The starting design is an 87-residue minibinder that rests a helix, two strands and a glycine-rich loop against its target, a NIPSNAP domain-containing protein from Sphingomonadaceae. All structures and binding changes described here are computational predictions, not laboratory observations.

Target sequence: MIVEERNYSFAPADIGPFLAIYEKEGVHIAKRVLGNLLGYFRTEIGPDLNEIVHLWGFEDLNDRAVRRQALWADPEWRAFAARCPSPVRQRNRLLMPTAWSPIR

Starting design: SYGKPVLEVKVKDLLLAAKLTDALKRAGVPFNAEIEPAPESAGKIGGPEVWIFRIYAPLADLIRVLDENVTPEQKAAILKTLRRKAQ

On the binder's first helix, L14 meets target L94, L15 meets target L61 and N62, and A18 also touches L61. From the strands, P37, E49 and W51 lie against target Q90, W72 and N92, respectively. In the loop, I45 nestles among target Y8, F18, W77, C84 and P87, while G43, I45, G46 and G47 make backbone hydrogen bonds with the target. Each mutant is built from and compared with the best design so far, called the parent.

Once K44V/P48H/E49L/W51S is introduced, the binder is predicted to bind more loosely, so the starting design remains the parent. Binder K44 and P48 only graze the target, whereas E49 and W51 lean on its W72 and N92. Shrinking tryptophan to serine may give up useful surface, but the mutant cannot be placed reliably and no substitution can be singled out.

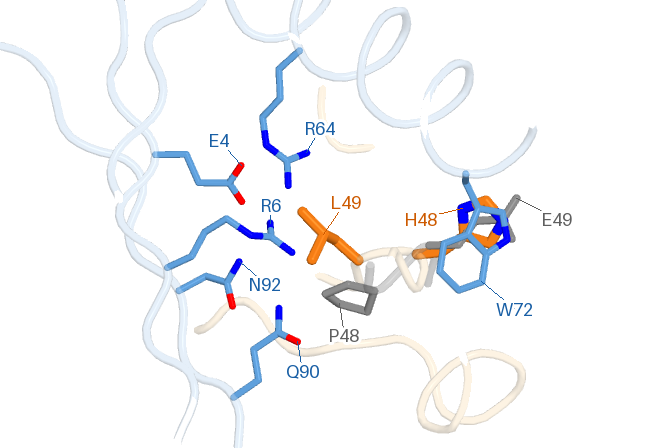
E49L and P48H laid onto the parent's pose near target R6, W72 and Q90, with old side chains gray, new ones orange and target residues blue. Dashes in these pictures mark polar contacts in a single prediction; the text goes by what most predictions agree on, which may be fewer bonds.

The bottom line on L14N/L15Y/S41N is poorer predicted binding, and the parent stays. Both leucines that cover target L94, L61 and N62 are replaced, while binder S41 has no stable contact to lose. Reduced hydrophobic packing is plausible, though the new arrangement is uncertain.

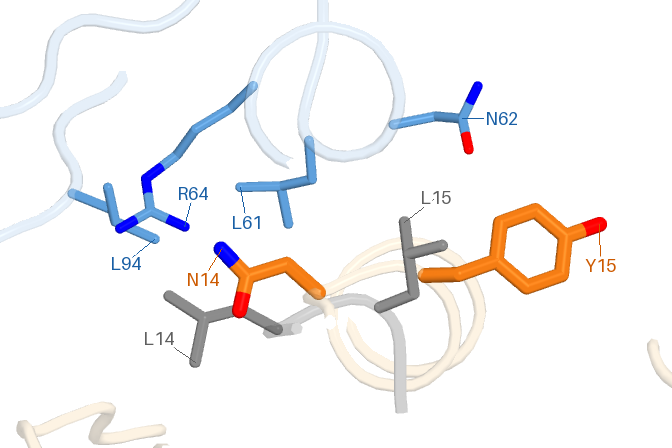
L14N and L15Y beside target L61, N62, R64 and L94.

What I45Q/G46Y/G47A/P48Y does to modelled binding is reduce it, and the mutant is dropped. No dependable pose emerges, but chemistry suggests two problems. Polar glutamine is a poor match for the largely aromatic pocket around binder I45. Replacing the glycines may also forbid the backbone shape that hydrogen-bonds to target Y8, R68, R6 and Q90.

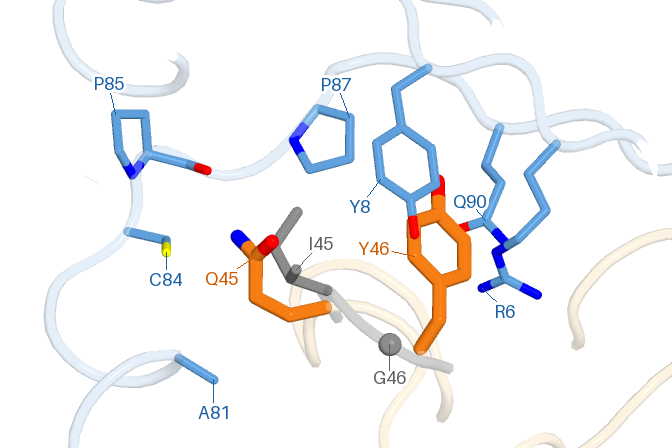
G46Y and I45Q laid onto the parent's pose, with target R6, Y8, C84 and P87.

Mutant L15Y/A42P is classed as affinity-neutral in the prediction and is not kept. In the parent, L15 touches target L61 and N62, and A42 has no regular partner. The mutant's placement is too uncertain for contacts to explain the tie.

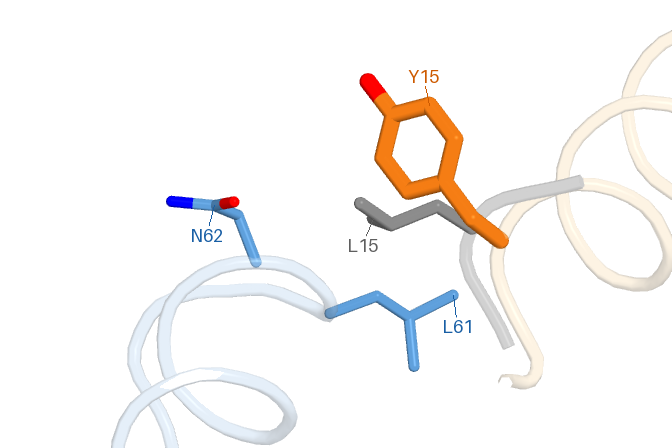
L15Y next to target L61 and N62.

Relative to the parent, L14N/L15Y seems to disfavor complex formation in the model and is discarded. The earlier loss with this pair therefore does not require S41N. Since L15Y is tolerated alongside A42P, suspicion falls on removing binder L14 from target L94, although there is no trustworthy pose to confirm it.

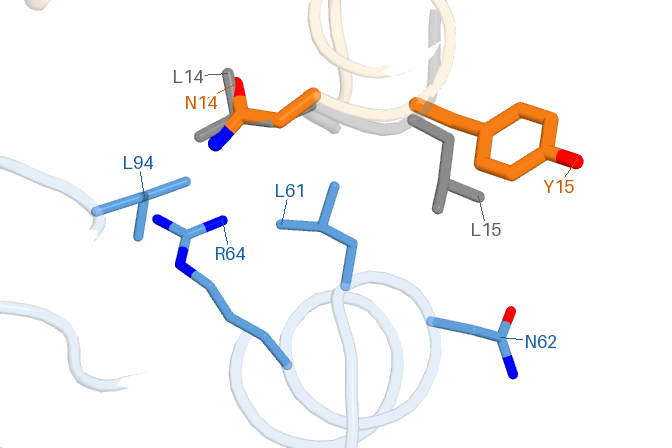
L14N and L15Y facing target L61, N62, R64 and L94.

With L15V in place, the binder is expected to bind about as before, so leucine stays. The smaller valine still reaches target L61 and N62, which suggests that this contact does not depend on leucine's exact shape.

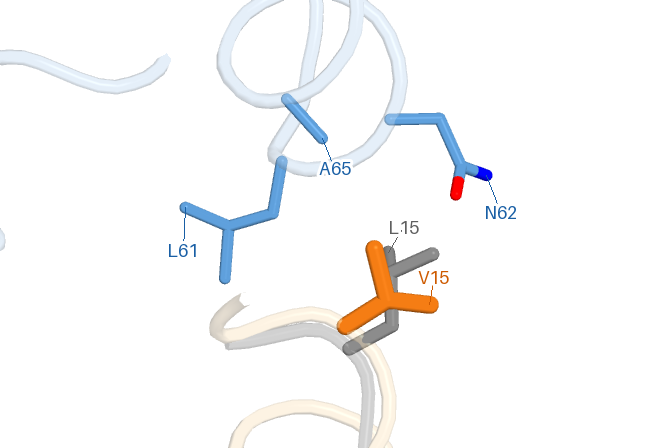
L15V with target L61, N62 and A65.

For L14Q/E49D, the upshot is poorer computed binding, and neither substitution is retained. Glutamine puts a polar group where leucine meets target L94, and aspartate shortens the side chain lying against target W72. Either could cost packing, but the new contacts are unresolved.

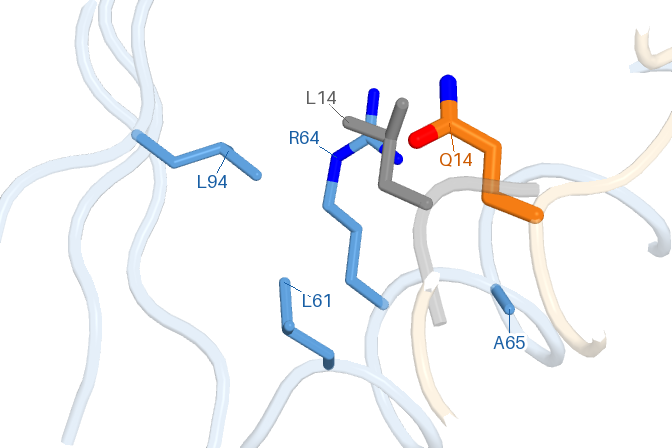
L14Q near target L61, R64, A65 and L94.

What L14Y/A18K does to predicted binding is essentially nothing, and the parent stands. Binder Y14 keeps target L94, adds L61 and R64, and hydrogen-bonds to E4, while binder K18 still touches L61. Elsewhere, binder L15 leaves target N62, and a backbone hydrogen bond to target Q90 passes from G47 to K44. A richer set of contacts at one position need not make a better design.

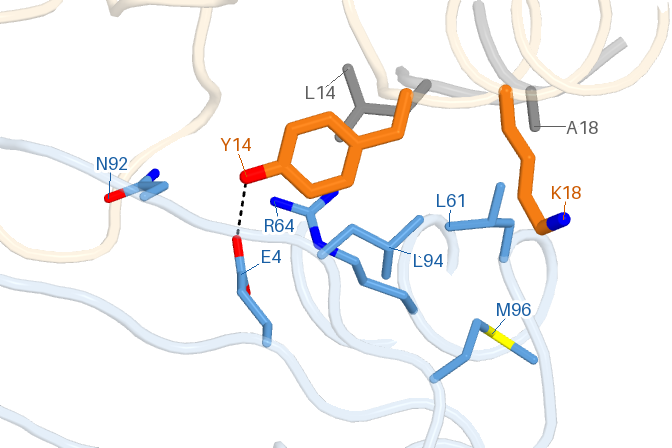
L14Y and A18K among target E4, L61, R64 and L94.

Compared with the parent, V6L/L15Y/S41N is predicted to favor complex formation, and it becomes the new parent. Binder N41 gains a backbone hydrogen bond to target Q90, Y15 keeps target L61 but not N62, and position 6 stays out of contact. The loop also resettles: K44 bonds to target Q90, P48 meets W72, and I45 trades F18 for A81. Binder L14 loses target L94, and G47 loses its bond to R6. Better loop seating may explain the gain, but the substitutions share the credit.

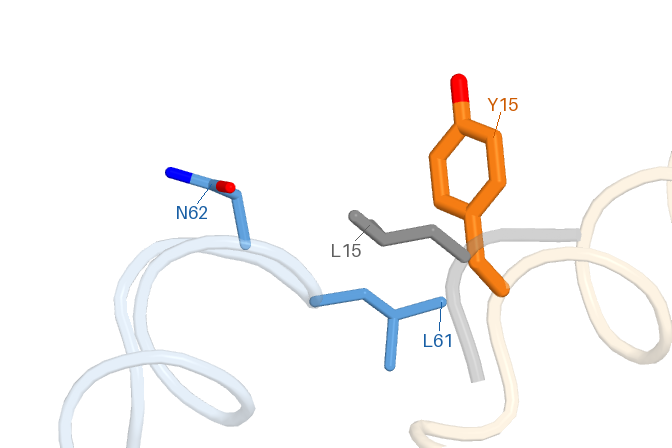
L15Y alongside target L61 and N62.

Mutant K12H/A42T/P48D is classed as strongly affinity-reducing by the model and is set aside. Binder K12 and A42 only skim the target, whereas P48 rests on its W72. Exchanging a rigid, nonpolar ring for a carboxylate there is a likely cost, though it is not tested alone and the mutant has no reliable placement.

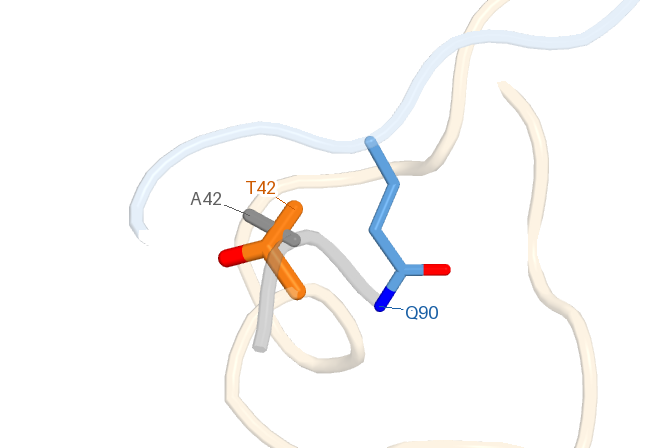
A42T near target Q90.

Once L14N/T21V is made, the binder is predicted to bind far more loosely, so the parent is unchanged. Binder L14 now only brushes target L61, R64 and N92, and T21 has no lasting contact. With the mutant's pose unsettled, these slight contacts do not explain so large a loss.

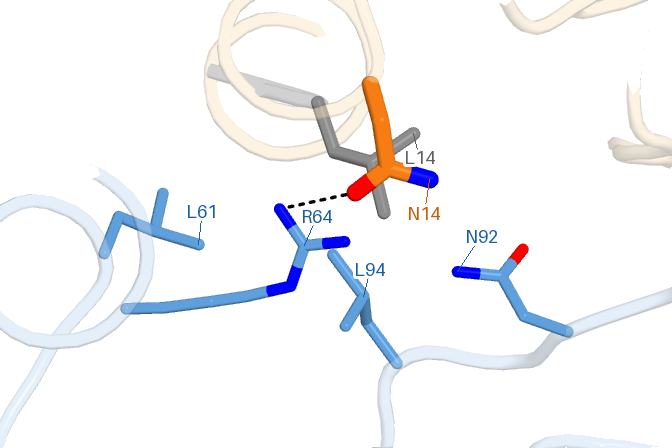
L14N with target L61, R64, N92 and L94.

The bottom line on L14N/W51Y is improved predicted binding, and both substitutions carry forward. Binder Y51 hydrogen-bonds to target R64, replacing the tryptophan's contact with N92, and the binder shifts. N14 now sits on target A65, Y15 moves from L61 to A65 and V66, A18 meets L61, and I45 leaves A81. Every earlier mutant containing L14N fares worse than its parent, so its value appears to depend on its companions and on the pose.

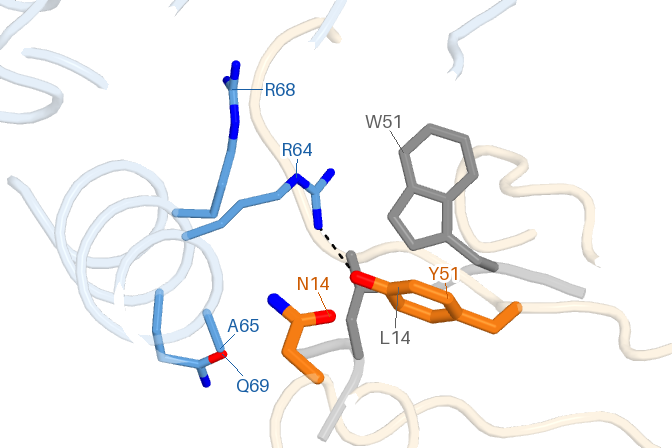
L14N and W51Y, with the old binder laid onto the new pose, near target R64, A65, R68 and Q69.

What T21V/D22S/Y51W/A86P does to computed binding is improve it, making this the parent. The restored W51 gives up the hydrogen bond to target R64 and lies against L61, which binder V21 also touches, as threonine does in the shifted pose. S22 drops a marginal contact with L61, and position 86 remains out of contact. A more hydrophobic surround for target L61 is a reasonable explanation, although no substitution is isolated.

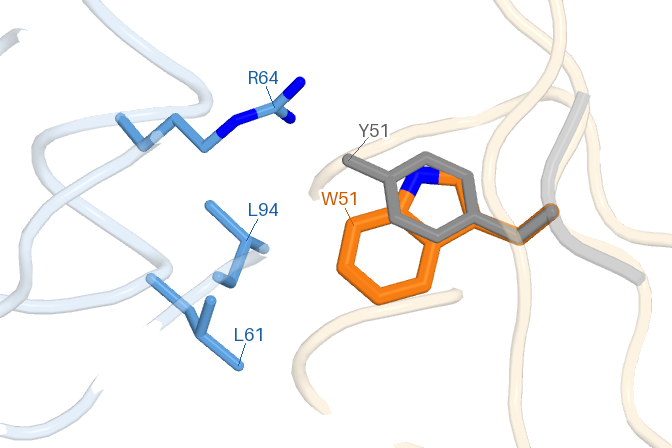
Y51W beside target L61, R64 and L94.

Mutant Y15L/E40D/A42P is predicted to be affinity-reducing and is not kept. Binder L15 retains target A65 but loses V66, while D40 and P42 make no stable contact. Binder I45 gains target F80, but W51 leaves L61 and G46 loses a backbone hydrogen bond to W77. The shorter reach at position 15 and a disturbed loop may both contribute.

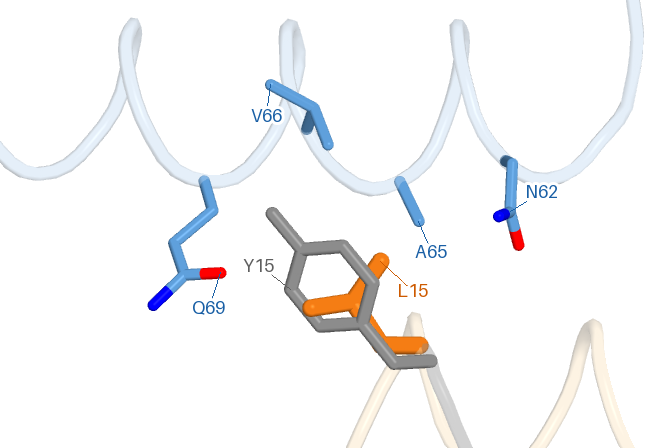
Y15L facing target N62, A65, V66 and Q69.

Relative to the parent, K12E/A42K seems to favor complex formation in the model, and it takes over as parent. The contacts do not explain this: binder position 12 has no steady partner before or after, and position 42 merely grazes target S86 in both. Both substitutions alter charge, so longer-range electrostatics is one possibility.

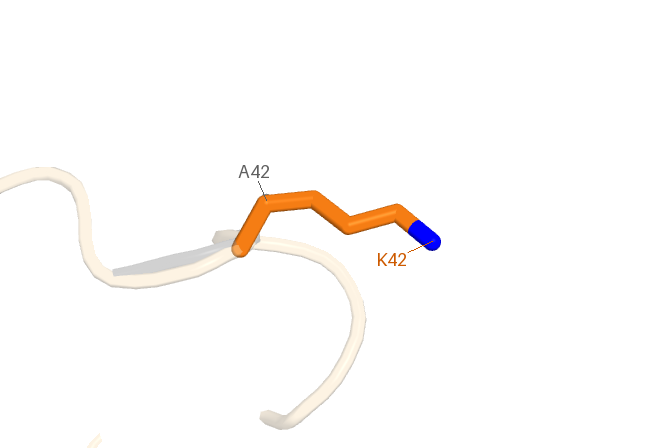
A42K, with no target residue close enough to be drawn.

With Y15F in place, the binder is predicted to bind more tightly, and the substitution is kept. Binder F15 holds on to target A65 and V66 and adds Q69. Only a hydroxyl is removed, so the credit belongs to this position. The ring probably settles more easily against the target helix without a polar group that needs water or a hydrogen-bond partner.

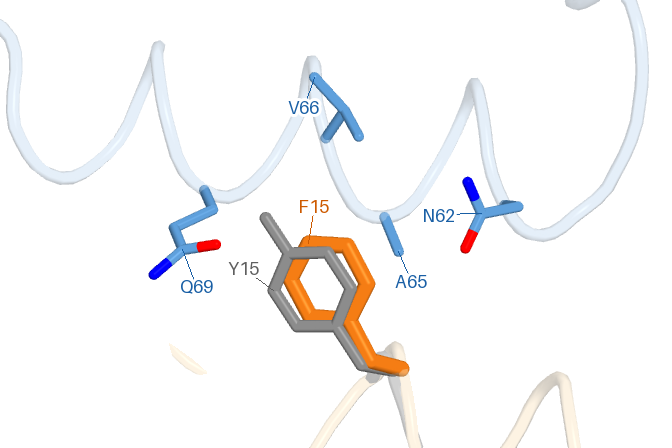
Y15F with target N62, A65, V66 and Q69.

For N14K, the upshot is that modelled binding is about the same, so asparagine stays. Lysine keeps target A65 and extends to R68, which binder G47 and E49 also engage, and binder K44 reaches target W72. These gains may be offset as binder I35 leaves target N92 and G46 loses its bond to W77.

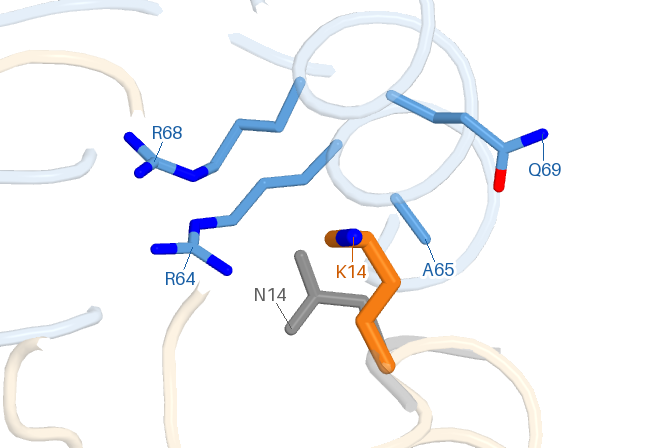
N14K near target R64, A65, R68 and Q69.

What G47D/W51F does to predicted binding is reduce it sharply, and the mutant is rejected. In the parent, W51 spans target L61 and L94, and G47 lightly touches target W72. Phenylalanine offers less surface, while aspartate adds charge and restricts the loop backbone. Either may be responsible, and there is no credible pose to tell them apart.

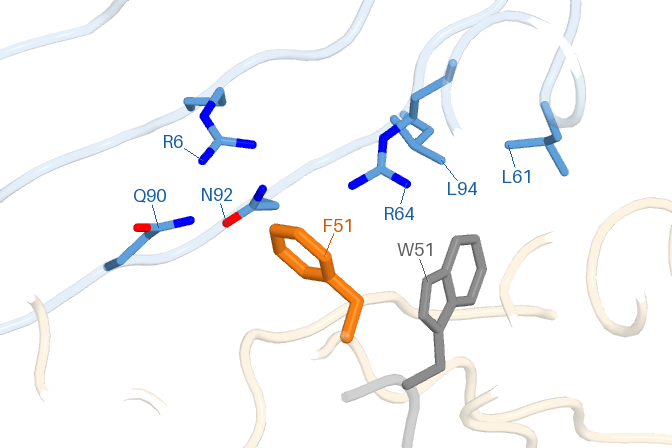
W51F among target R6, L61, R64, N92 and L94.

Mutant K44M is computed to be affinity-neutral, leaving the parent in place. Binder K44 makes a backbone hydrogen bond to target Q90, whereas methionine lies against target W72, A81 and A82. Binder I45 gains target C84, but G46 loses its bond to W77, so added packing may simply balance lost hydrogen bonding.

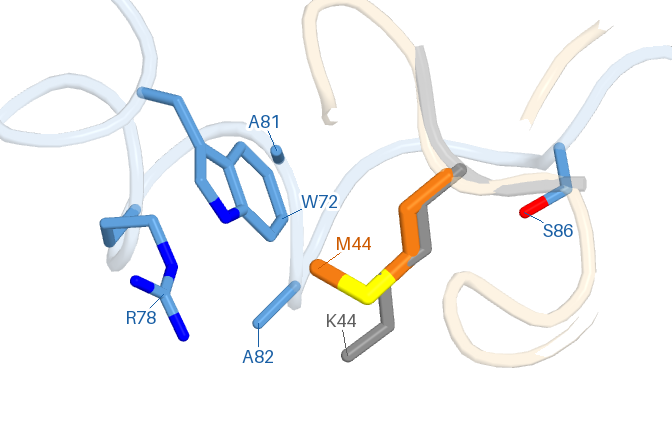
K44M beside target W72, A81 and A82.

The best design overall is the parent that emerges from Y15F: SYGKPLLEVKVEDNFLAAKLVSALKRAGVPFNAEIEPAPENKGKIGGPEVWIFRIYAPLADLIRVLDENVTPEQKAAILKTLRRKPQ

It carries V6L/K12E/L14N/L15F/T21V/D22S/S41N/A42K/A86P relative to the start. It is predicted to bind far better than the starting design, and its interface is modelled with confidence.

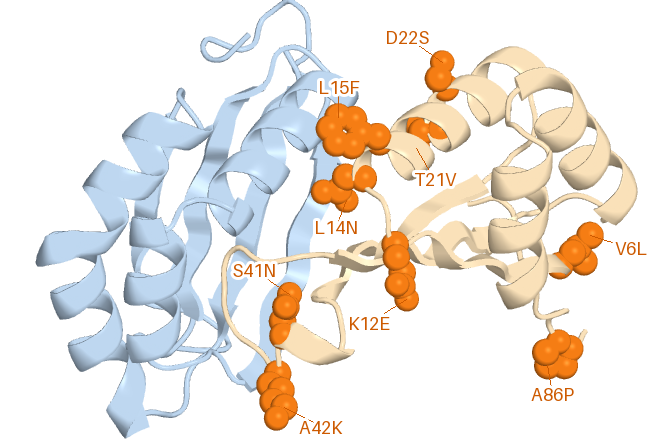
The final complex, with the target pale blue, the binder pale orange and side chains that differ from the start as orange spheres.

Against this target, the predictions favor a hydrophobic loop anchor supported by backbone hydrogen bonds. Binder I45 sits among target Y8, F18, W77 and P87, binder G43 and K44 bond to target Q90, G46 bonds to target W77, and P48 rests on target W72. On the strands, binder I35 covers target N92 and L94, and P37 meets Q90. Binder E49 forms salt bridges with target R6 and R64, despite the like charge of target E4 nearby.

The predictions also favor nonpolar cover for target L61, supplied by binder A18, V21 and the large ring of W51, which reaches L94 too. In the final pose, binder position 15 does best with phenylalanine against target A65, V66 and Q69, the only gain traced to a single substitution. Position 14 accepts asparagine or lysine in that pose, although mutants with asparagine or glutamine there fare poorly before the shift.

The changes to avoid are a polar residue at binder position 45, replacement of G46, G47, P48 or E49, and serine or phenylalanine at position 51. Each is tested only in combination, so these warnings are inferences, but every mutant containing one is predicted to bind more weakly than its parent.